Designing a nanobody against a winged helix-turn-helix protein

The target is a winged helix-turn-helix domain-containing protein from Actinomycetes, possibly a single domain of it: MEPEELTGAALLAACSALANPHRLRILGALADGRQYVSLLARQLGMSRPLLHMHLQKLQAAGLVTGSLELSEDGKAVKYFDAVPFALEITPQIVKSALPTLPDTATTAADPEKEASLCPPPTPECCSSSVSSS

The starting nanobody, numbered sequentially like the target, is: QVQLVESGGGLVQAGGSLRLSCAASGSIFGIINEGWYRQAPGKQRELVAAIDSSGGTLYADSVKGRFTISRDNAKNTVYLQMNSLKPGDTAVYYCNLEREVGGDYEDYWGQGTQVTVSS

Modelled complex:
């Protein structure tokens, strides 16, 4: 009996979450330590609703964590922190991940069928720099 | 433009339980976190419990293990289940809702509900 595809699913989720310029900037801002939402939004010049949407996508992919903490003035505040992830993506690592891809994804790892929705000018469509919207 | 209405306070004997409710109405989107705070006479307001939009929680040390915060998203209502109440829990309890809409950070408070724990 085959185990569930936790490794392939995690790879796919991480690539999807990383494929957006806003989310890369958020991760860069968190590289120096955790930040609360209002400061992070001001630092990035991003509206808080847009930031919250991207943080939810990053959190769902396991790339950031959020926590409530008590602030100096006695109020609960939400902080976000980057998970200390490191991704190595090579064709051999992708091949090893194929058996663990989710049932609704292409298990044959033909992302070009789905990637036909990607603009053609992205040279590293499946790299950590691929944007998705 | 958000209104918060607390209910469920009252008089209870030590060791008893109460469940507070905080119903939110109006334009209720962009919620960052919600919580319960309390203020006893002559003391500063203090956090009791908070819950964020992902269900993560924070409790004051004095209530941890005795109180539970939860949210019913369908009813836009946050609850505080208070068990094993002590006279030191006597206070006015306020619910709080923090949200962000259109770049503005907004902070809403209820009117408060009295909880009195007799020995």
């Amino acid at each position: 009996m085959e185990p569930e595809e936790l490794t392939g699913a995690a790879l796919l989720a991480a690539c999807s979450a990383l494929a957006n310029p806003h989310r890369l900037r958020i991760l860069g801002a968190l590289a120096d330590g955790r930040q609360y939402v209002s400061l992070l939004a001001r630092q990035l010049g991003m509206s808080r609703p847009l930031l919250h949407m991207h943080l939810q996508k990053l959190q769902a992919a396991g790339l950031v964590t959020g926590s409530l903490e008590l602030s100096e003035d006695g109020k609960a505040v939400k902080y976000f922190d980057a998970v200390p992830f490191a991704l190595e993506i090579t064709p051999q690592i992708v091949k090893s991940a194929l058996p663990t891809l989710p049932d609704t994804a292409t298990t044959a790892a033909d992302p070009e069928k789905e990637a036909s929705l990607c603009p053609p000018p992205t040279p590293e469509c499946c790299s950590s720099s691929v944007s998705s919207s | 433009q958000v209104q918060l209405v607390e209910s469920g306070g009252g008089l209870v004997q030590a060791g008893g339980s109460l469940r507070l409710s905080c119903a939110a109405s109006g334009s209720i989107f962009g919620i960052i976190n919600e919580g319960w705070y309390r203020q006893a006479p002559g003391k500063q307001r203090e956090l009791v419990a908070a819950i964020d939009s992902s269900g993560g929680t924070l409790y004051a040390d004095s209530v941890k293990g005795r109180f539970t915060i939860s949210r019913d998203n369908a009813k836009n209502t946050v609850y505080l289940q208070m068990n094993s109440l002590k006279p030191g829990d006597t206070a006015v309890y306020y619910c709080n809702l923090e949200r962000e809409v259109g770049g503005d950070y907004e902070d809403y408070w209820g009117q408060g509900t009295q909880v009195t724990v007799s020995s």

All structures here are computed, and every binding outcome is judged from those models, not measured.

What happens if the nanobody takes I51->T and G56->N, both in CDR2? Prediction: it ranks higher than the start and becomes the working design. The start has no reliable docked position. Now N56 hydrogen-bonds to the backbone of target G66 and rests against target L68, which T51 just grazes. An amide can pair with a strand's exposed backbone as a glycine side chain cannot, so N56 is the likelier contributor, though the mutations arrive together.

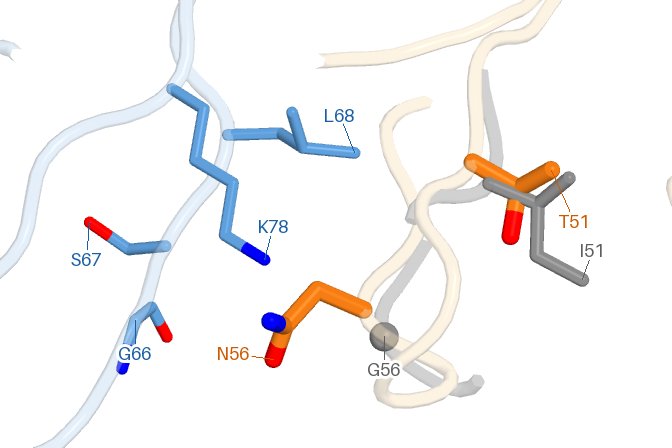
G56->N and I51->T near target G66, S67, L68 and K78, with old side chains gray, new ones orange and target residues blue. The close-ups each come from a single predicted structure, whose polar contacts are dashed; the discussion ignores those that don't recur across predictions.

How does the design fare with I32->D in CDR1 and L58->V in CDR2? Prediction: it ranks lower. Binder I32 only brushes target K78, but binder L58 lies across target L68, E69, L70 and A76. The variant cannot be placed with confidence. A shorter valine may cover that largely nonpolar patch poorly, although the new charge at 32 could also matter.

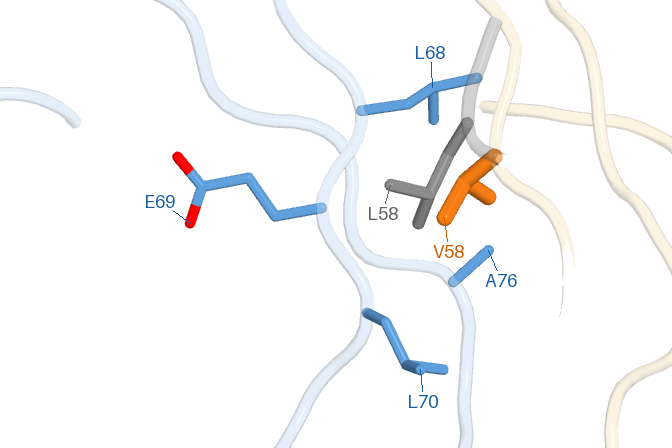
L58->V beside target L68, E69, L70 and A76.

What about N33->S in CDR1, with E100->R, V101->T and G103->Y in CDR3? Prediction: the effect is negative, and the docking becomes uncertain. In the working design, N33 hydrogen-bonds to the backbone of target A76, E100 packs against target S38 and R48 with a backbone hydrogen bond to R48, and V101 and G103 skim that arginine. Placing another positive charge beside it is one plausible cause.

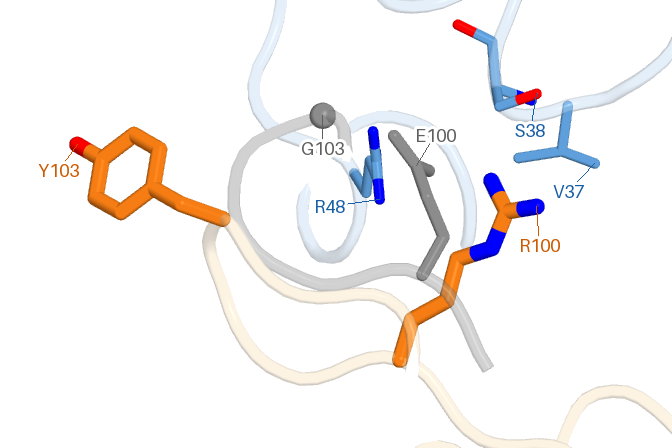
E100->R and G103->Y near target V37, S38 and R48.

Suppose we make N33->L together with N96->D in CDR3? Prediction: the ranking is essentially unchanged, and the working design stays. Binder position 33 trades its hydrogen bond for packing against target L68, A76, V77 and K78. Position 96 goes from a glancing contact with target K75 to a salt bridge. The new contacts look attractive, but together they bring no predicted gain.

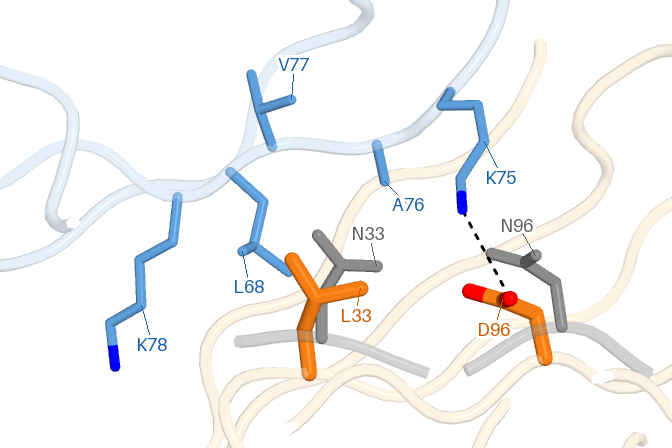
N33->L and N96->D with target L68, K75, A76, V77 and K78.

What does D107->E in CDR3 do on its own? Prediction: the variant ranks lower. Binder D107 forms a salt bridge with target K75, whereas the glutamate version has no dependable pose. The charge is the same and the side chain is just one carbon longer, which suggests that reach and geometry matter here along with charge.

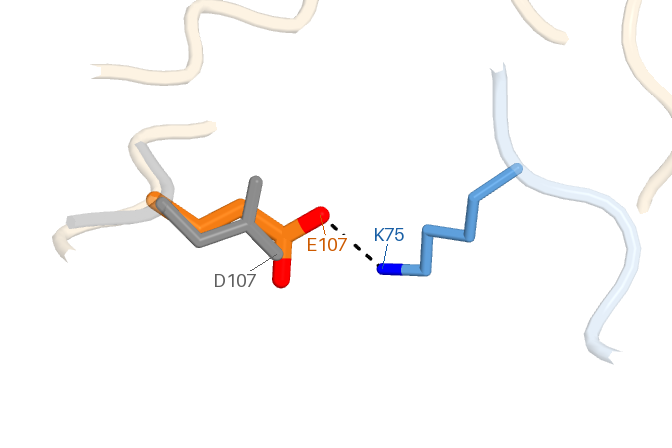
D107->E next to target K75.

And if L58->V is paired with G102->N in CDR3? Prediction: the effect is strongly negative, with no clear binding arrangement left. The leucine that covers the target's L68 to L70 stretch is shortened, and a glycine lightly touching target R48 gains a side chain. Poorer packing, a less flexible loop or both could be responsible.

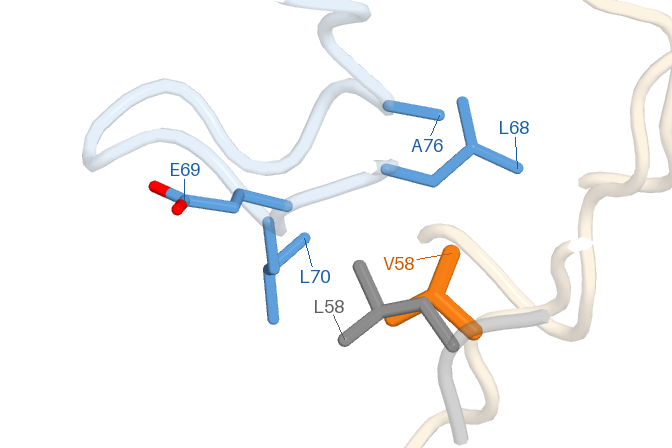
L58->V against target L68, E69, L70 and A76.

Where does the combination D52->E, N56->T, L58->F and E100->D land? Prediction: it ranks far lower, and the model cannot settle on a complex. Each mutation roughly preserves chemical class while changing shape at a contact: binder D52 salt-bridges to target K78, N56 bonds to the target G66 backbone, L58 covers the strand patch, and E100 meets target R48. The fit may be sensitive to shape, but no single mutation can be blamed.

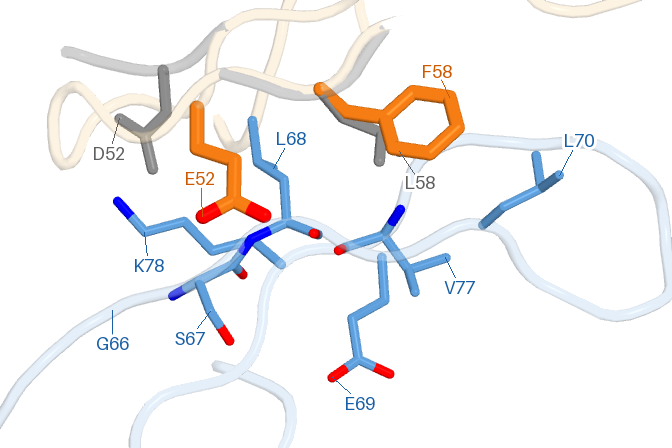
L58->F and D52->E laid onto the earlier design's pose, near target G66 to L70, V77 and K78.

What follows from L58->I with N96->H? Prediction: a large negative effect, with the pose again in doubt. Isoleucine matches leucine in size but branches nearer the backbone, so it may sit differently on target L68 and L70. Histidine also adds bulk where binder N96 only grazes target K75, and either could disturb the fit.

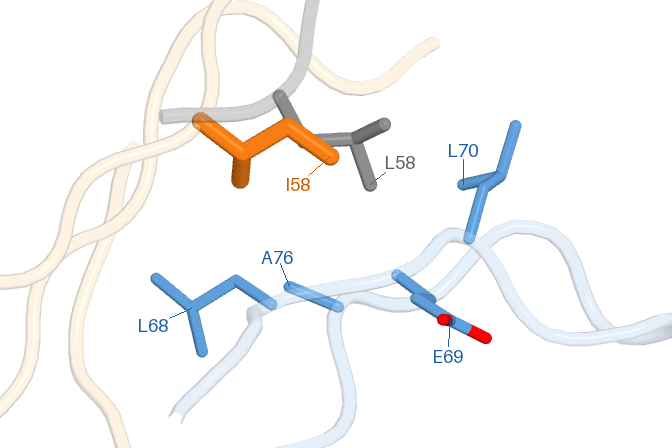
L58->I facing target L68, E69, L70 and A76.

Now consider I31->L and N33->I in CDR1, S54->D in CDR2 and V101->A in CDR3: what is the result? Prediction: the variant ranks higher and becomes the working design. Binder I33 gives up the backbone hydrogen bond to nestle against target L68, A76 and V77. D54 replaces serine's hydrogen bond to target Q59 with a salt bridge to target K78. Position 31 makes no lasting contact before or after, and 101 loses its faint touch on target R48. Nonpolar packing and charge pairing probably help, in unknown shares.

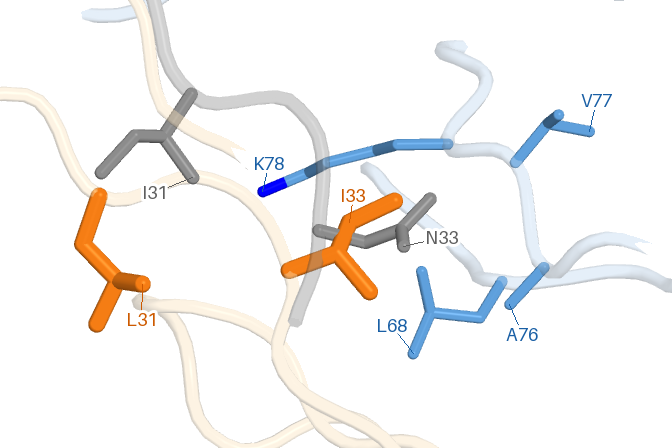
N33->I and I31->L, shown with target L68, A76, V77 and K78.

What does S53->E in CDR2 do by itself? Prediction: the effect is positive, and the mutation is carried forward. The serine hardly reaches target K78, while glutamate forms a salt bridge with it and a hydrogen bond to target H52. Elsewhere, binder L31 now packs on target V37 and H52, and binder E98 on target K75. The long acidic side chain appears to link the target's helix and strand, perhaps seating the whole nanobody more closely.

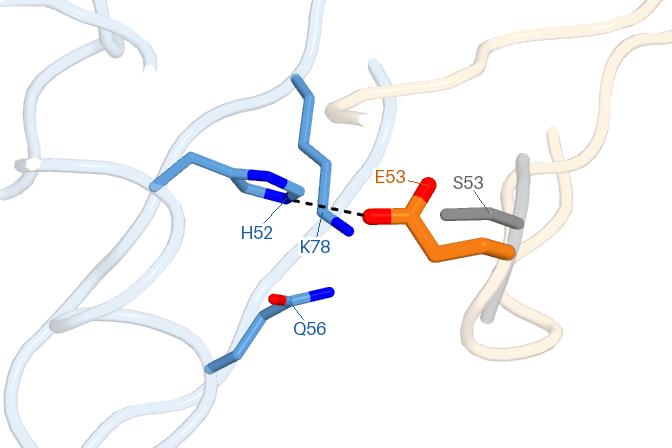
S53->E among target H52, Q56 and K78.

How do A50->M and T57->I, both in CDR2, play out? Prediction: the design ranks much lower. Methionine presses on target A76, where alanine only brushes L68 and A76, and position 57 stays marginal to target L68. But binder I33 loses target V77, and framework Y37 loses both its packing on target K75 and its hydrogen bond to the A76 backbone. The larger residue at 50 may wedge the surfaces apart.

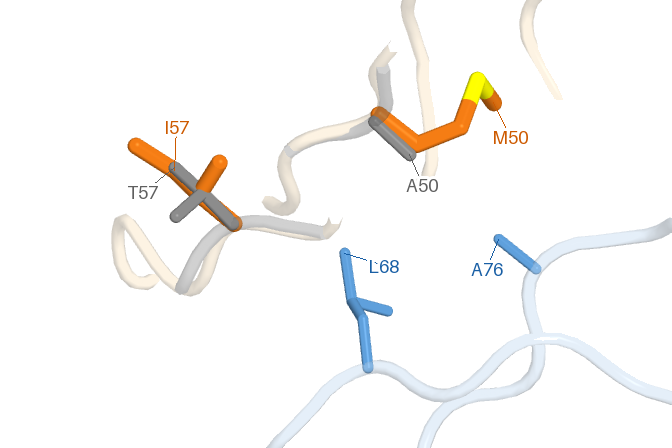
A50->M and T57->I near target L68 and A76, with the old binder laid onto the new pose.

What if we introduce I33->Y, D54->R, L58->V and D104->N? Prediction: the effect is heavily negative, and no trustworthy pose emerges. Binder I33 and L58 both pack on the target's strands, and one grows while the other shrinks. D54, by now bonded to both target Q59 and K78, turns positive and would be expected to repel the lysine. D104 has no regular contact to lose.

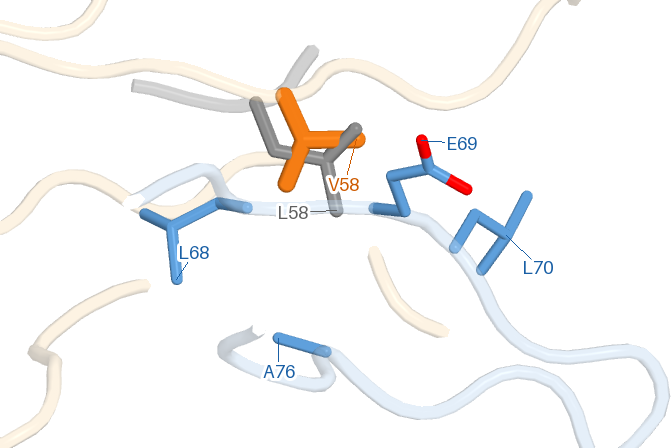
L58->V alongside target L68, E69, L70 and A76.

Next, what of L58->S with E98->P, E100->P and D104->Y? Prediction: this ranks far lower, with its placement unresolved. Serine offers little to the target's nonpolar patch. The prolines remove the salt bridges from binder E98 to target K75 and from E100 to target R48, and they constrain the CDR3 backbone. Position 104 starts without a steady partner, so the other mutations are the more obvious suspects.

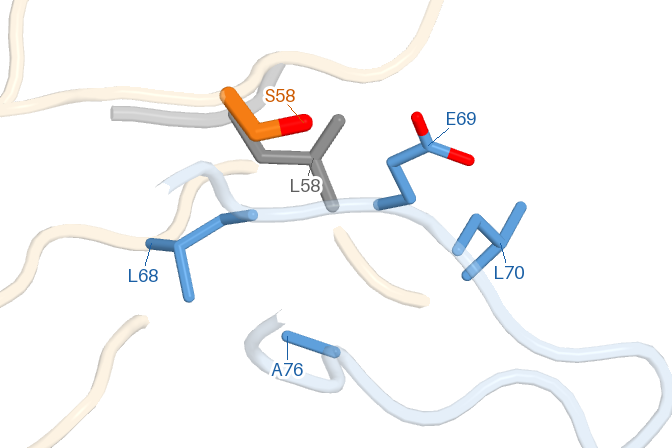
L58->S laid onto the earlier design's pose, by target L68, E69, L70 and A76.

What do L31->P and A50->D bring? Prediction: a strongly negative effect, with no convincing complex. Binder L31 rests on target V37 and H52, and proline shortens that reach while restricting CDR1. Aspartate puts a charge where binder A50 lies close to the nonpolar target residues L68 and A76, which is probably costly to bury.

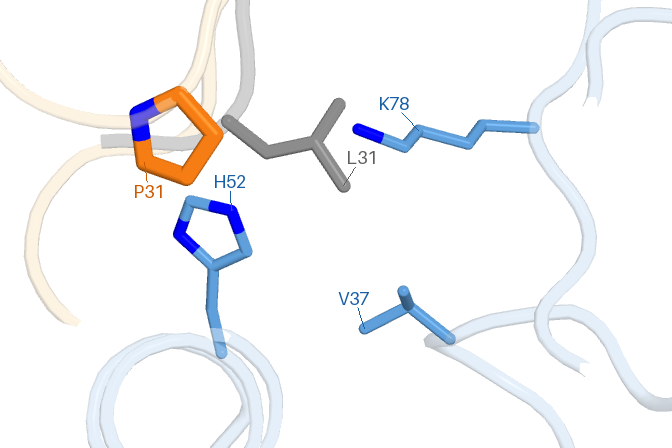
L31->P laid onto the earlier design's pose, with target V37, H52 and K78.

How does the interface respond to D54->G and N56->Y? Prediction: the variant ranks far lower. Glycine gives up the bonds to target Q59 and K78. Tyrosine keeps a hydrogen bond to the target G66 backbone but packs on G66 in place of L68. Binder E53 and N96 also lose hydrogen bonds, to target H52 and K75 respectively, and E98 no longer packs on K75. The disturbance seems to spread well beyond the mutated sites.

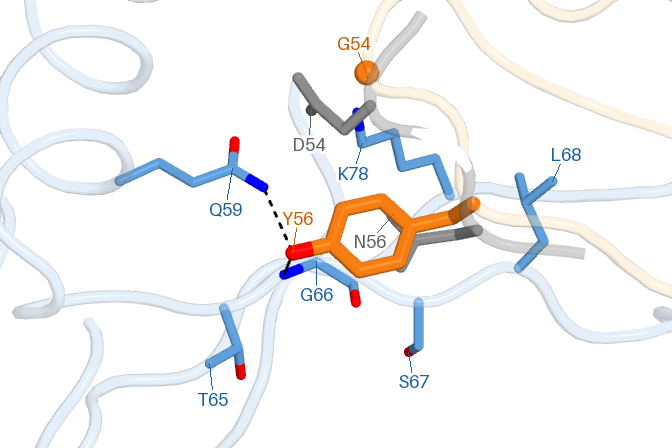
N56->Y and D54->G near target Q59, T65 to L68 and K78.

What comes of E98->F and E100->D in CDR3? Prediction: the variant ranks higher and takes over as the working design. Binder position 98 loses its packing and salt bridge with target K75, and phenylalanine finds no steady partner. D100 keeps both kinds of contact with target R48. Binder G102 gains a backbone hydrogen bond to R48, Y105 packs against it, and D54 packs on target Q59. The loop may close better around the arginine, though neither mutation is isolated. E100->D also appears in a far lower-ranking combination above, so a group's result need not describe each member.

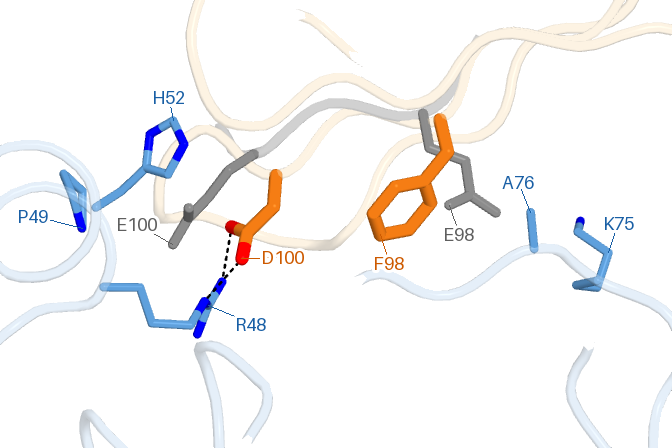
E100->D and E98->F with target R48, P49, H52, K75 and A76.

Where do T57->V and D100->V leave the design? Prediction: it ranks lower. Binder position 57 still only skims target L68. V100 packs on target R48 but cannot form a salt bridge, and G102 loses its backbone bond to R48, although Y105 picks up target S38. Packing alone seems a poor substitute for charge pairing here.

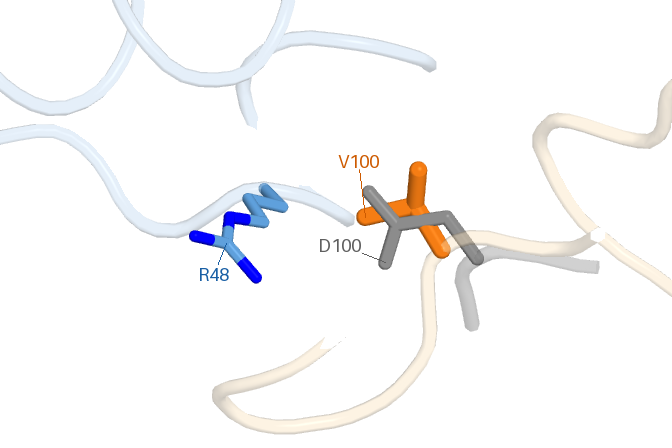
D100->V beside target R48.

What is the effect of G30->D, L31->V, A50->P and Y105->K? Prediction: it is sharply negative. Binder position 30 moves from grazing target H52 to packing on P49, V31 retains target V37 and H52, and P50 presses on target A76. Lysine at 105 loses tyrosine's contact with target R48, plausibly through repulsion. Binder D54, L58 and D100 also stop packing on target Q59, A76 and R48 respectively, suggesting a generally looser fit.

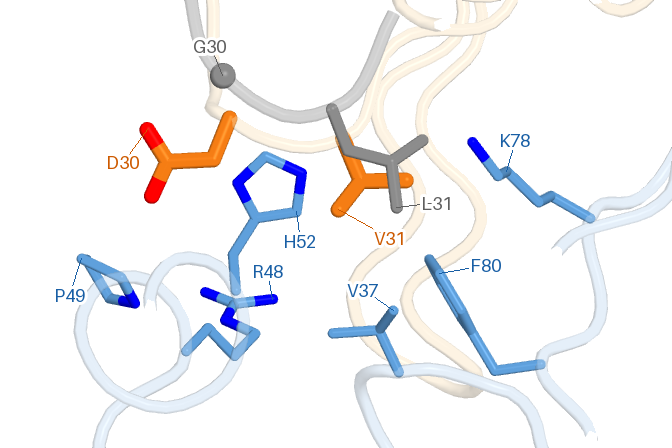
L31->V and G30->D near target V37, R48, P49, H52, K78 and F80.

The best design overall carries I31->L, N33->I, I51->T, S53->E, S54->D, G56->N, E98->F, E100->D and V101->A. It ranks far higher than the start, and its predicted interface is moderately confident: QVQLVESGGGLVQAGGSLRLSCAASGSIFGLIIEGWYRQAPGKQRELVAATDEDGNTLYADSVKGRFTISRDNAKNTVYLQMNSLKPGDTAVYYCNLFRDAGGDYEDYWGQGTQVTVSS

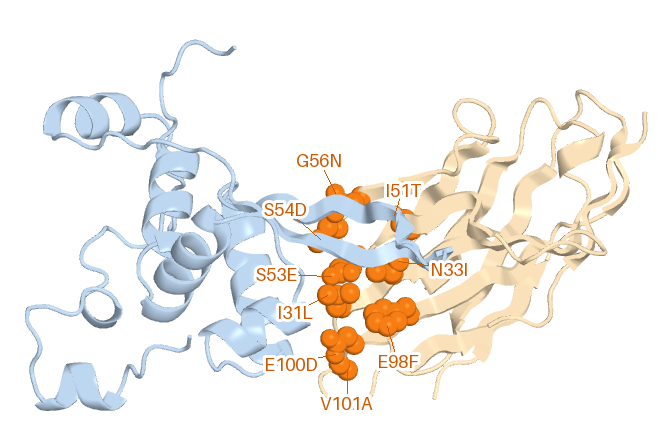
The final complex, with the target pale blue, the binder pale orange and side chains that differ from the start as orange spheres.

So what does this target want? The predictions favor acidic side chains facing its positive ones: binder D52, E53 and D54 around target K78, D107 at K75, and D100 at R48, supported by Y105 and the backbones of G102 and G103. The clearest evidence comes from single mutations, which favor glutamate over serine at 53 and aspartate over glutamate at 107.

They also favor medium-sized nonpolar side chains, with binder I33 and L58 on the target strands around L68 and A76, framework L47 on target L70, and L31 on target V37 and H52. Binder N56 and Y37 add hydrogen bonds to the exposed backbone of target G66 and A76.

The models disfavor positive residues near target R48 or K78, losing the acid at binder position 54 or 100, and trading the small A50 for something bulkier or charged. Every variant that replaces L58 ranks lower as well. These cautions all rest on combined mutations, so they are patterns in the predictions whose individual causes remain inferred.